The target was a bacterial protein containing a thioredoxin-like fold domain.

Target sequence: MAEKDITRITVGRQSISLVGLRSLLEEMAESHAGRDEKEIIEYMMNHLGRQNYIPASAREEYGRAFIREFRKFTGQPYTEAPREGLDIKVLGAGCNQCDKLTQLVMEVLSENRLPGSVEHVTDYKEIAGYGLMGVPALVIDGKAYSVGTVPPKSQIEKFIARAVAEAAARTE

The site lay along a helix and a neighboring strand. The starting design, a 63-residue minibinder, set its own helix against the former and paired a strand with the latter.

Starting sequence: MSEEEIRRRFRRLLRRYARLEPRIRAAGGVRAVLNYDPERPDELRVSFHFGPDGPREVFELRV

Nothing was measured in the lab: every structure was computed, and every effect was judged from the predicted interface. Each variant was built on and compared with the best design so far, called the reference. Mutated residues are always the binder's, and the partners they touch are the target's.

## Variant 1

Leucine 34 was changed to phenylalanine. This strand residue had packed against the target's Met106 and shared a backbone hydrogen bond with Val118. The mutation was predicted to be strongly deleterious. No reliable complex emerged, perhaps because a rigid ring fitted poorly beside the paired strands.

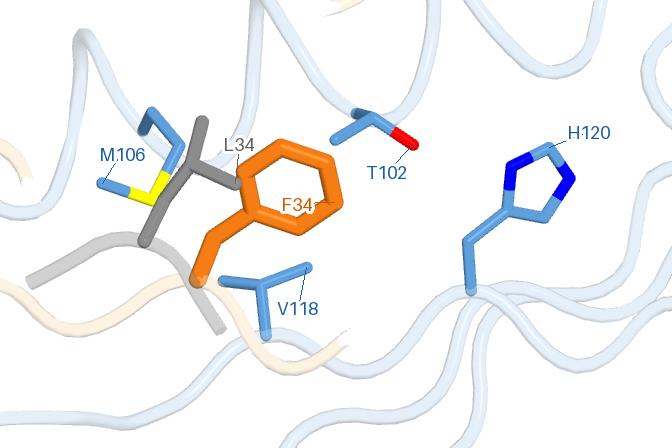
Leucine 34 (gray) to phenylalanine (orange), with the target's Thr102, Met106, Val118 and His120 (blue). The close-ups each come from a single predicted structure, whose polar contacts are dashed; the text goes by what most predictions agree on, which may be fewer bonds.

## Variant 2

This variant combined glutamate 3 to arginine, alanine 32 to serine, glutamate 39 to glycine and leucine 44 to tyrosine. Glu3 had formed a salt bridge with the target's Arg113, while the others only grazed the surface. A large predicted loss followed, with no dependable placement. Charge repulsion from Arg113 was one possible cause.

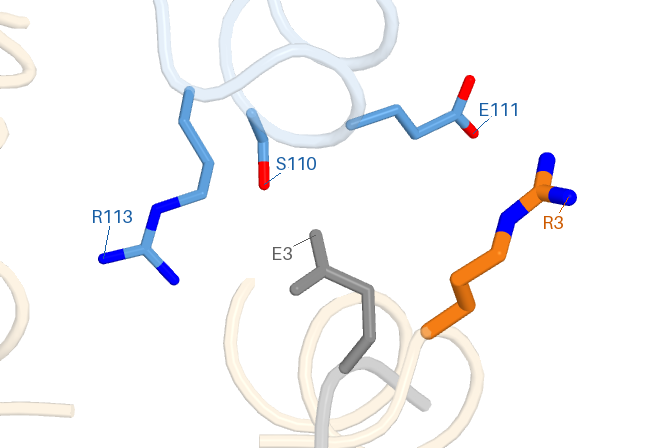
Glutamate 3 to arginine, overlaid on the earlier pose near target Ser110, Glu111 and Arg113.

## Variant 3

Glutamate 3 to phenylalanine came with isoleucine 6 to tyrosine, arginine 11 to asparagine and glutamate 57 to isoleucine. Only Glu3, bridging to Arg113, had made more than glancing contact. The set was predicted to be highly deleterious. The binder's position became uncertain, leaving no contacts to explain why.

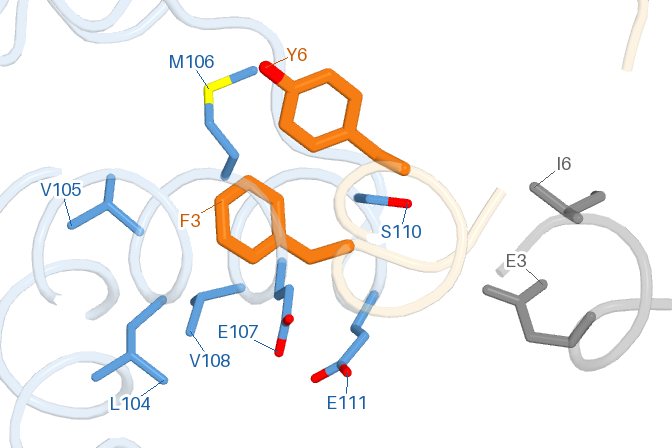
Glutamate 3 to phenylalanine and isoleucine 6 to tyrosine, overlaid on the earlier pose near target Met106, Glu107, Ser110 and Glu111.

## Variant 4

Next came phenylalanine 10 to isoleucine, in the binder's helix, where the ring had rested on the target's Met106 and Ser110. This brought a predicted gain and became the reference. Ile10 kept both partners and added Glu107 in a different pose, suggesting that a smaller, branched side chain let the helices settle together better.

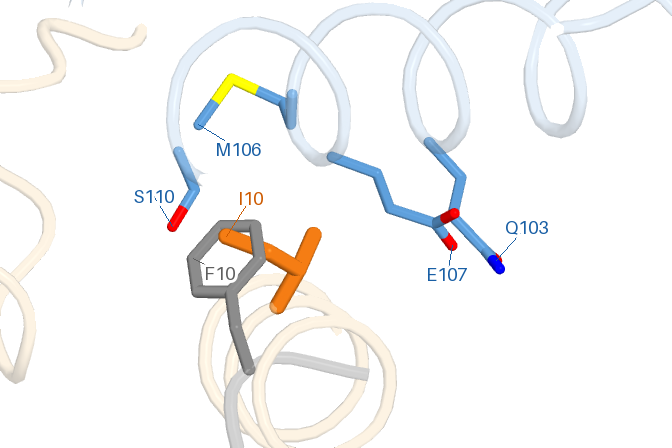
Phenylalanine 10 to isoleucine, with target Gln103, Met106, Glu107 and Ser110.

## Variant 5

Arginine 7, which now lay against the target's Glu107, was changed to asparagine. The predicted loss was large, and no trustworthy pose remained. Asparagine is short and a poor helix former, and either property may have mattered.

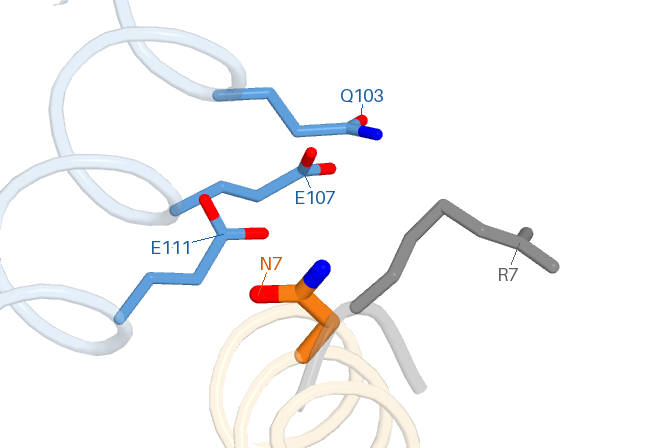
Arginine 7 to asparagine, overlaid on the earlier pose near target Gln103, Glu107 and Glu111.

## Variant 6

Glutamate 39 to glutamine removed a charge from a loop that only brushed the target's Arg113. It was predicted to be severely deleterious, leaving the docking unresolved. So faint a contact did not explain the result.

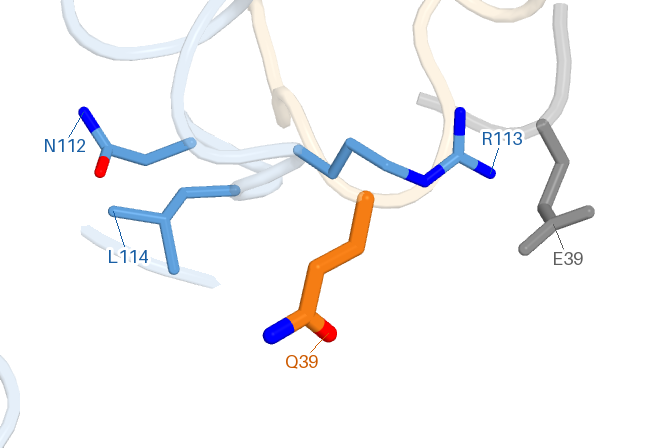
Glutamate 39 to glutamine, overlaid on the earlier pose near target Asn112, Arg113 and Leu114.

## Variant 7

The mutations were arginine 11 to methionine, alanine 32 to serine, glutamate 57 to glutamine and phenylalanine 59 to methionine. Arg11 had touched the target's Gln103 and Glu57 its Pro77; Ala32 had skimmed the target's strand, and Phe59 lacked a steady partner. Together they gave a large predicted loss. Met11 added Glu107 and Ser32 made a backbone bond with His120, but the pose shifted and position 57 disengaged. The binder's Glu3 and Ile6 also left Glu111, which may have outweighed the additions.

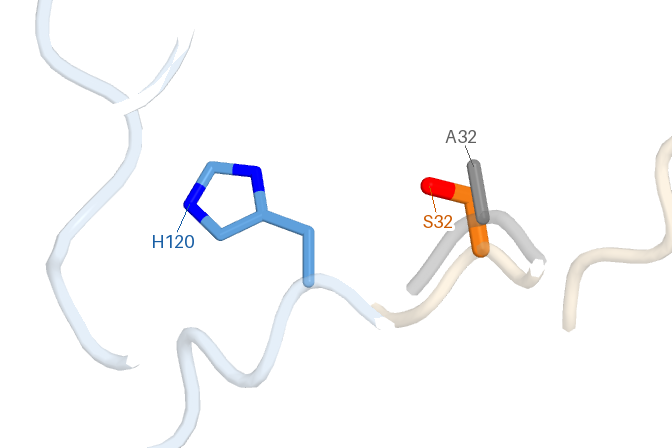
Alanine 32 to serine beside target His120, with the old binder overlaid on the new pose.

## Variant 8

Isoleucine 6 to methionine was paired with valine 30 to arginine. Ile6 had leaned on the target's Glu111, and Val30 had no stable contact. The pair was predicted to be strongly beneficial and was carried forward. Met6 packed on Ser110 and hydrogen-bonded to it through the backbone, while Arg30 found no partner. The binder's Arg7 formed a salt bridge with Glu111, and its Met1 backbone bonded to Arg113. Better seating of the helix's start seemed likely, though neither mutation was tested alone.

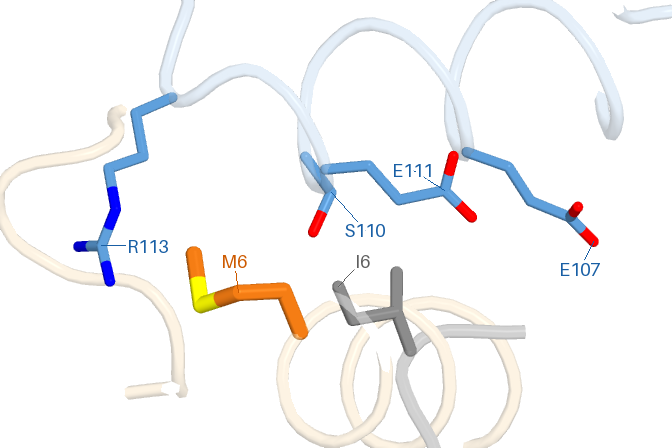
Isoleucine 6 to methionine, with target Glu107, Ser110, Glu111 and Arg113.

## Variant 9

This variant carried arginine 7 to asparagine, arginine 11 to glycine, arginine 31 to asparagine and tyrosine 36 to alanine. The arginines had formed salt bridges with the target's Glu111, Glu107, and Glu119 and Glu126, respectively. Tyr36 had covered Leu109 and Ser110 and paired with Gly116's backbone. A heavy predicted loss resulted. In a shifted pose, the asparagines offered hydrogen bonds in place of salt bridges, Gly11 disengaged and Ala36 hardly reached the target. Losing both charge pairing and aromatic packing probably contributed.

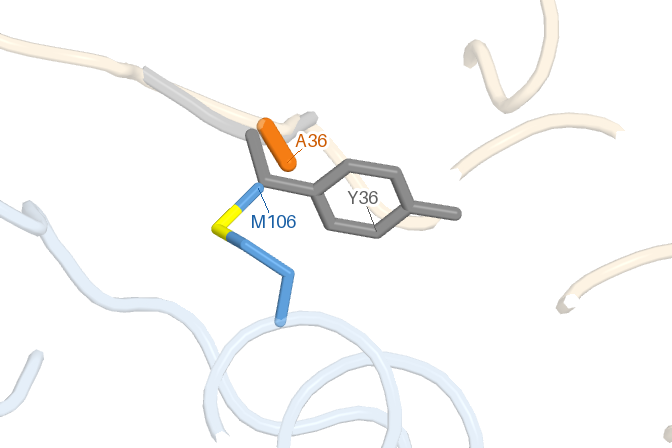
Tyrosine 36 to alanine near target Met106, with the old binder overlaid on the new pose.

## Variant 10

Alanine 18 to phenylalanine, glutamate 21 to lysine and arginine 25 to glutamate altered helix positions without steady contacts. Asparagine 35 to aspartate altered a strand residue that had grazed the target's Arg83, Gly116 and Ser117. The combination was predicted to be beneficial and became the reference. Phe18 packed on Asp99, Lys21 bridged to Asp99 and hydrogen-bonded to His120, and Glu25 stayed free. Asp35 bridged to Arg83 and hydrogen-bonded to Ser117. Complementary charges plausibly extended the interface, although the credit could not be divided.

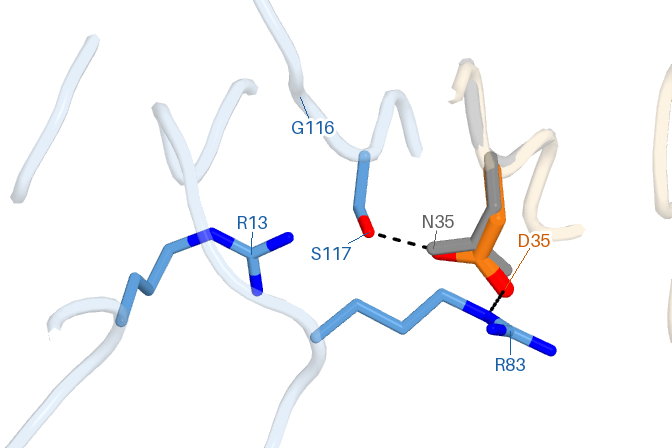
Asparagine 35 to aspartate, with target Arg13, Arg83, Gly116 and Ser117.

## Variant 11

Phenylalanine 18 to histidine joined valine 33 to leucine, proline 38 to phenylalanine and arginine 45 to glutamate. The old residues had touched, in order, the target's Asp99, Glu119, the Arg113 to Pro115 loop, and Arg83. The predicted loss was substantial. His18 kept Asp99 and Leu33 added Arg83 and Ser117, but Phe38 lost Pro115 and Glu45 made no steady contact. The pose shifted, breaking the backbone bonds from the binder's Met1 and Met6, a possible cause.

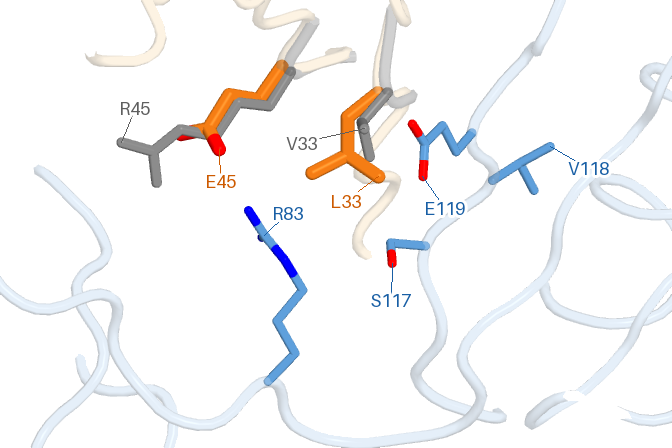
Valine 33 to leucine and arginine 45 to glutamate near target Arg83, Ser117 and Glu119, with the old binder overlaid on the new pose.

## Variant 12

Arginine 7 to lysine and arginine 31 to asparagine replaced salt-bridge partners of the target's glutamates. Phenylalanine 18 to tyrosine changed the ring on Asp99, and tyrosine 36 to glutamine the ring on Met106, Leu109 and Ser110. This set was predicted to be deleterious. Tyr18 and Asn31 made hydrogen bonds to Asp99 and Thr122, respectively, but the salt bridges at positions 7 and 31 vanished, and Gln36 kept only its bond to Ser110. Hydrogen bonds apparently did not make up for the lost charge pairs and packing.

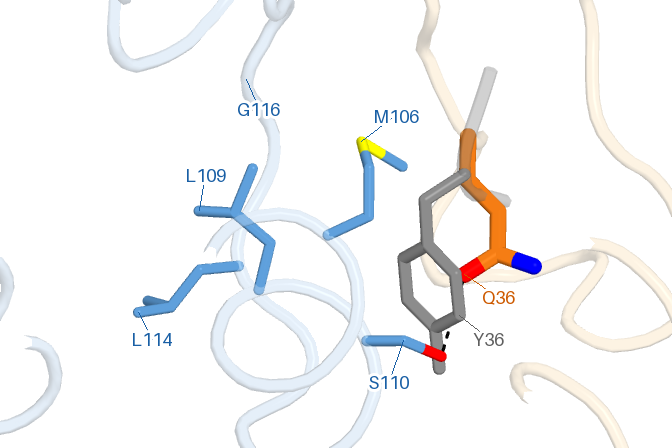
Tyrosine 36 to glutamine, with target Met106, Leu109, Ser110, Leu114 and Gly116.

## Variant 13

Leucine 34, still on the target's Met106 and paired with Val118, was changed to tyrosine. The outcome was a predicted loss. Tyr34 added packing on Thr102 and Val118, yet the binder's Tyr36 lost Met106 and its bond to Ser110, and Lys21 lost His120. As with phenylalanine, the ring may have been too bulky.

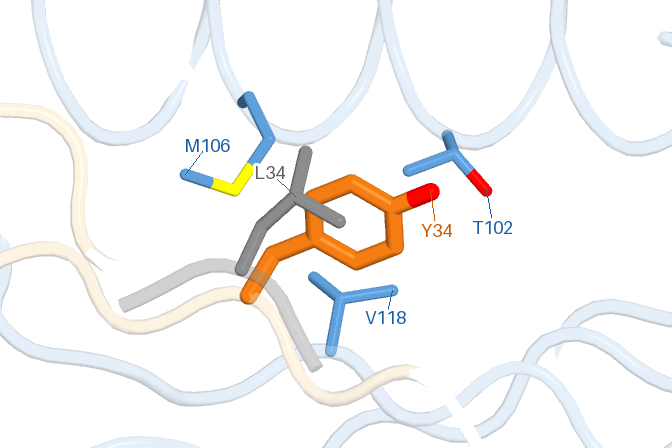
Leucine 34 to tyrosine, with target Thr102, Met106 and Val118.

## Variant 14

Arginine 7 to glutamine and arginine 11 to phenylalanine changed the salt-bridge partners of the target's Glu111 and Glu107. Phenylalanine 18 to leucine and arginine 45 to tryptophan changed residues resting on Asp99 and Arg83. The variant was predicted to be deleterious. Gln7, Phe11 and Leu18 kept those partners, but Trp45 disengaged, the pose moved and the binder's Met6 stopped packing on Ser110. Losing both salt bridges at once may have contributed.

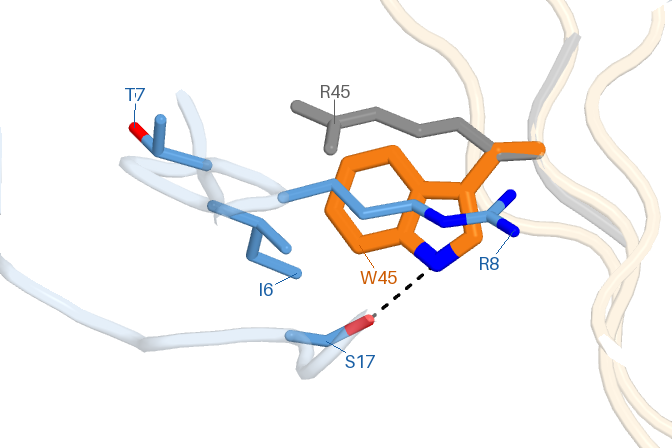
Arginine 45 to tryptophan near target Ile6, Thr7, Arg8 and Ser17, with the old binder overlaid on the new pose.

## Variant 15

Methionine 1 to proline came with valine 58 to threonine. Met1 had bonded to the target's Arg113 through its backbone, and Val58 had no regular partner. The pair was predicted to be neutral, so the reference stayed. Pro1 preserved the bond, and Thr58 remained out of contact.

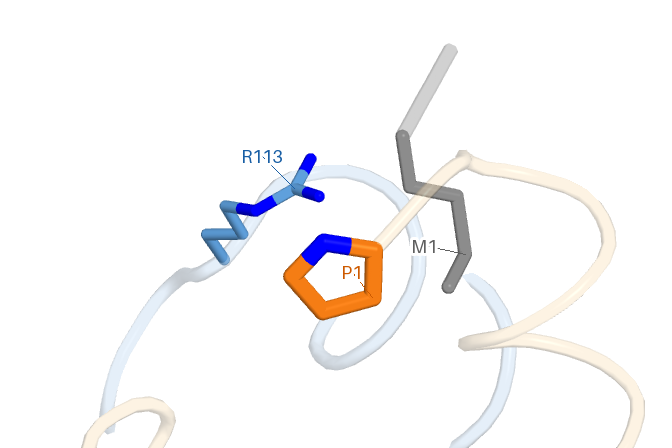
Methionine 1 to proline, with target Arg113.

## Variant 16

Arginine 7 was changed to leucine. It had bridged to the target's Glu111 while sitting near the like-charged Lys153. Neither gain nor loss was predicted, and the mutation was not kept. Leu7 packed on Glu107 and Glu111, so helix-friendly packing and relief from repulsion may have offset the missing salt bridge.

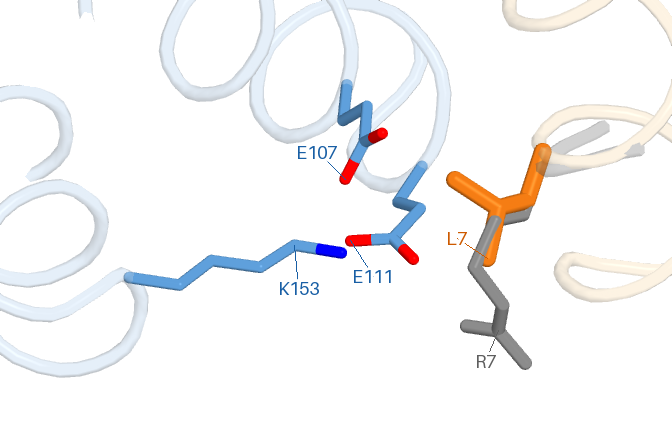
Arginine 7 to leucine, with target Glu107, Glu111 and Lys153.

## Variant 17

Methionine 1, whose backbone bonded to the target's Arg113, was now changed to proline alone. The predicted effect was neutral, and the reference stood. The bond survived, presumably because it did not need the side chain.

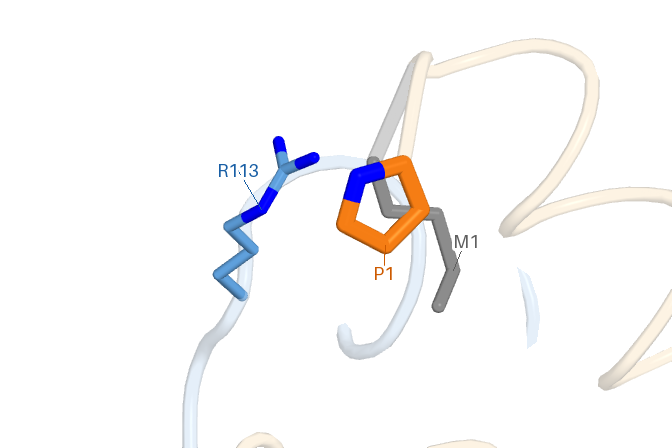
Methionine 1 to proline as a single mutation, with target Arg113.

## Variant 18

Isoleucine 10 to leucine accompanied leucine 14 to phenylalanine. Ile10 had touched the target's Met106, Glu107 and Ser110, and Leu14 its Gln103 and Met106. The pair was predicted to be sharply deleterious. Phe14 reached Thr102, but Leu10 lost Ser110, as did the backbone of the binder's Met6. The altered shapes probably spoiled the fit between the helices.

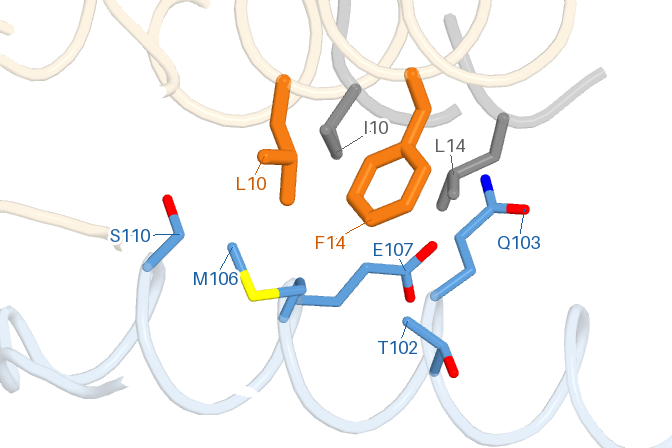
Isoleucine 10 to leucine and leucine 14 to phenylalanine, with target Thr102, Gln103, Met106, Glu107 and Ser110.

## Variant 19

Glutamate 3, by now packed against the target's like-charged Glu111, was changed to alanine. This was predicted to be neutral and was not retained. Ala3 scarcely touched Glu111, so lost packing and reduced repulsion may have cancelled.

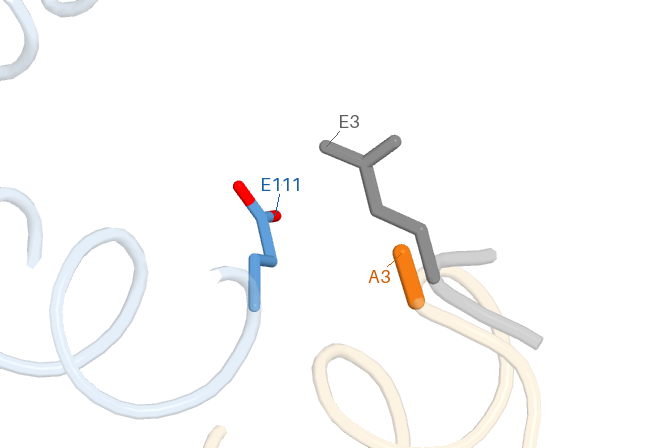
Glutamate 3 to alanine, with target Glu111.

## What the predictions favored

The best design was variant 10, which included the mutations of variants 4 and 8. It showed a large predicted gain over the start and a confidently modelled interface.

Final sequence: MSEEEMRRRIRRLLRRYFRLKPRIEAAGGRRAVLDYDPERPDELRVSFHFGPDGPREVFELRV

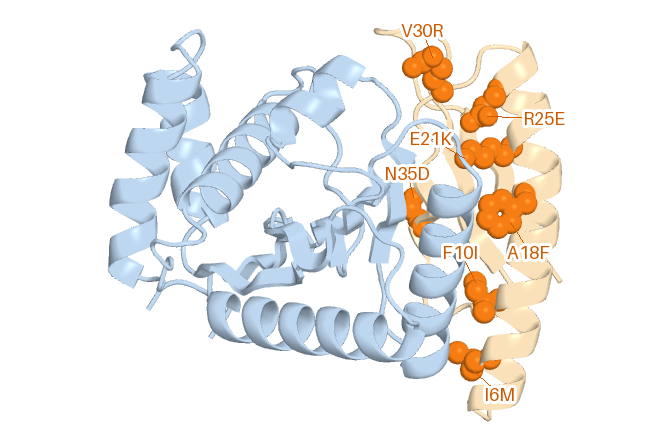
The final complex, with the target pale blue, the binder pale orange and side chains differing from the start as orange spheres.

The predictions favored medium-sized aliphatic side chains around the target's Met106, supplied by the binder's Ile10, Leu14 and Leu34, with Met6 and the ring of Tyr36 against the target's Ser110. Backbone bonds from binder positions 32, 34 and 36 held the target's strand at His120, Val118 and Gly116.

Around that core, the favored design matched charges: the binder's Arg7, Arg11, Lys21 and Arg31 faced acidic residues, and its Asp35 faced the target's Arg83, while its Phe18 covered the target's Asp99. Most of this evidence came from grouped mutations. Position 7 also accepted leucine, position 1 proline and position 3 alanine.

The predictions argued against aromatic rings at position 34 and, on an earlier reference, asparagine at 7 or glutamine at 39. Isoleucine was preferred to phenylalanine at 10. Combinations that reshaped positions 10 and 14 together, or removed Tyr36 along with several salt bridges, were also disfavored.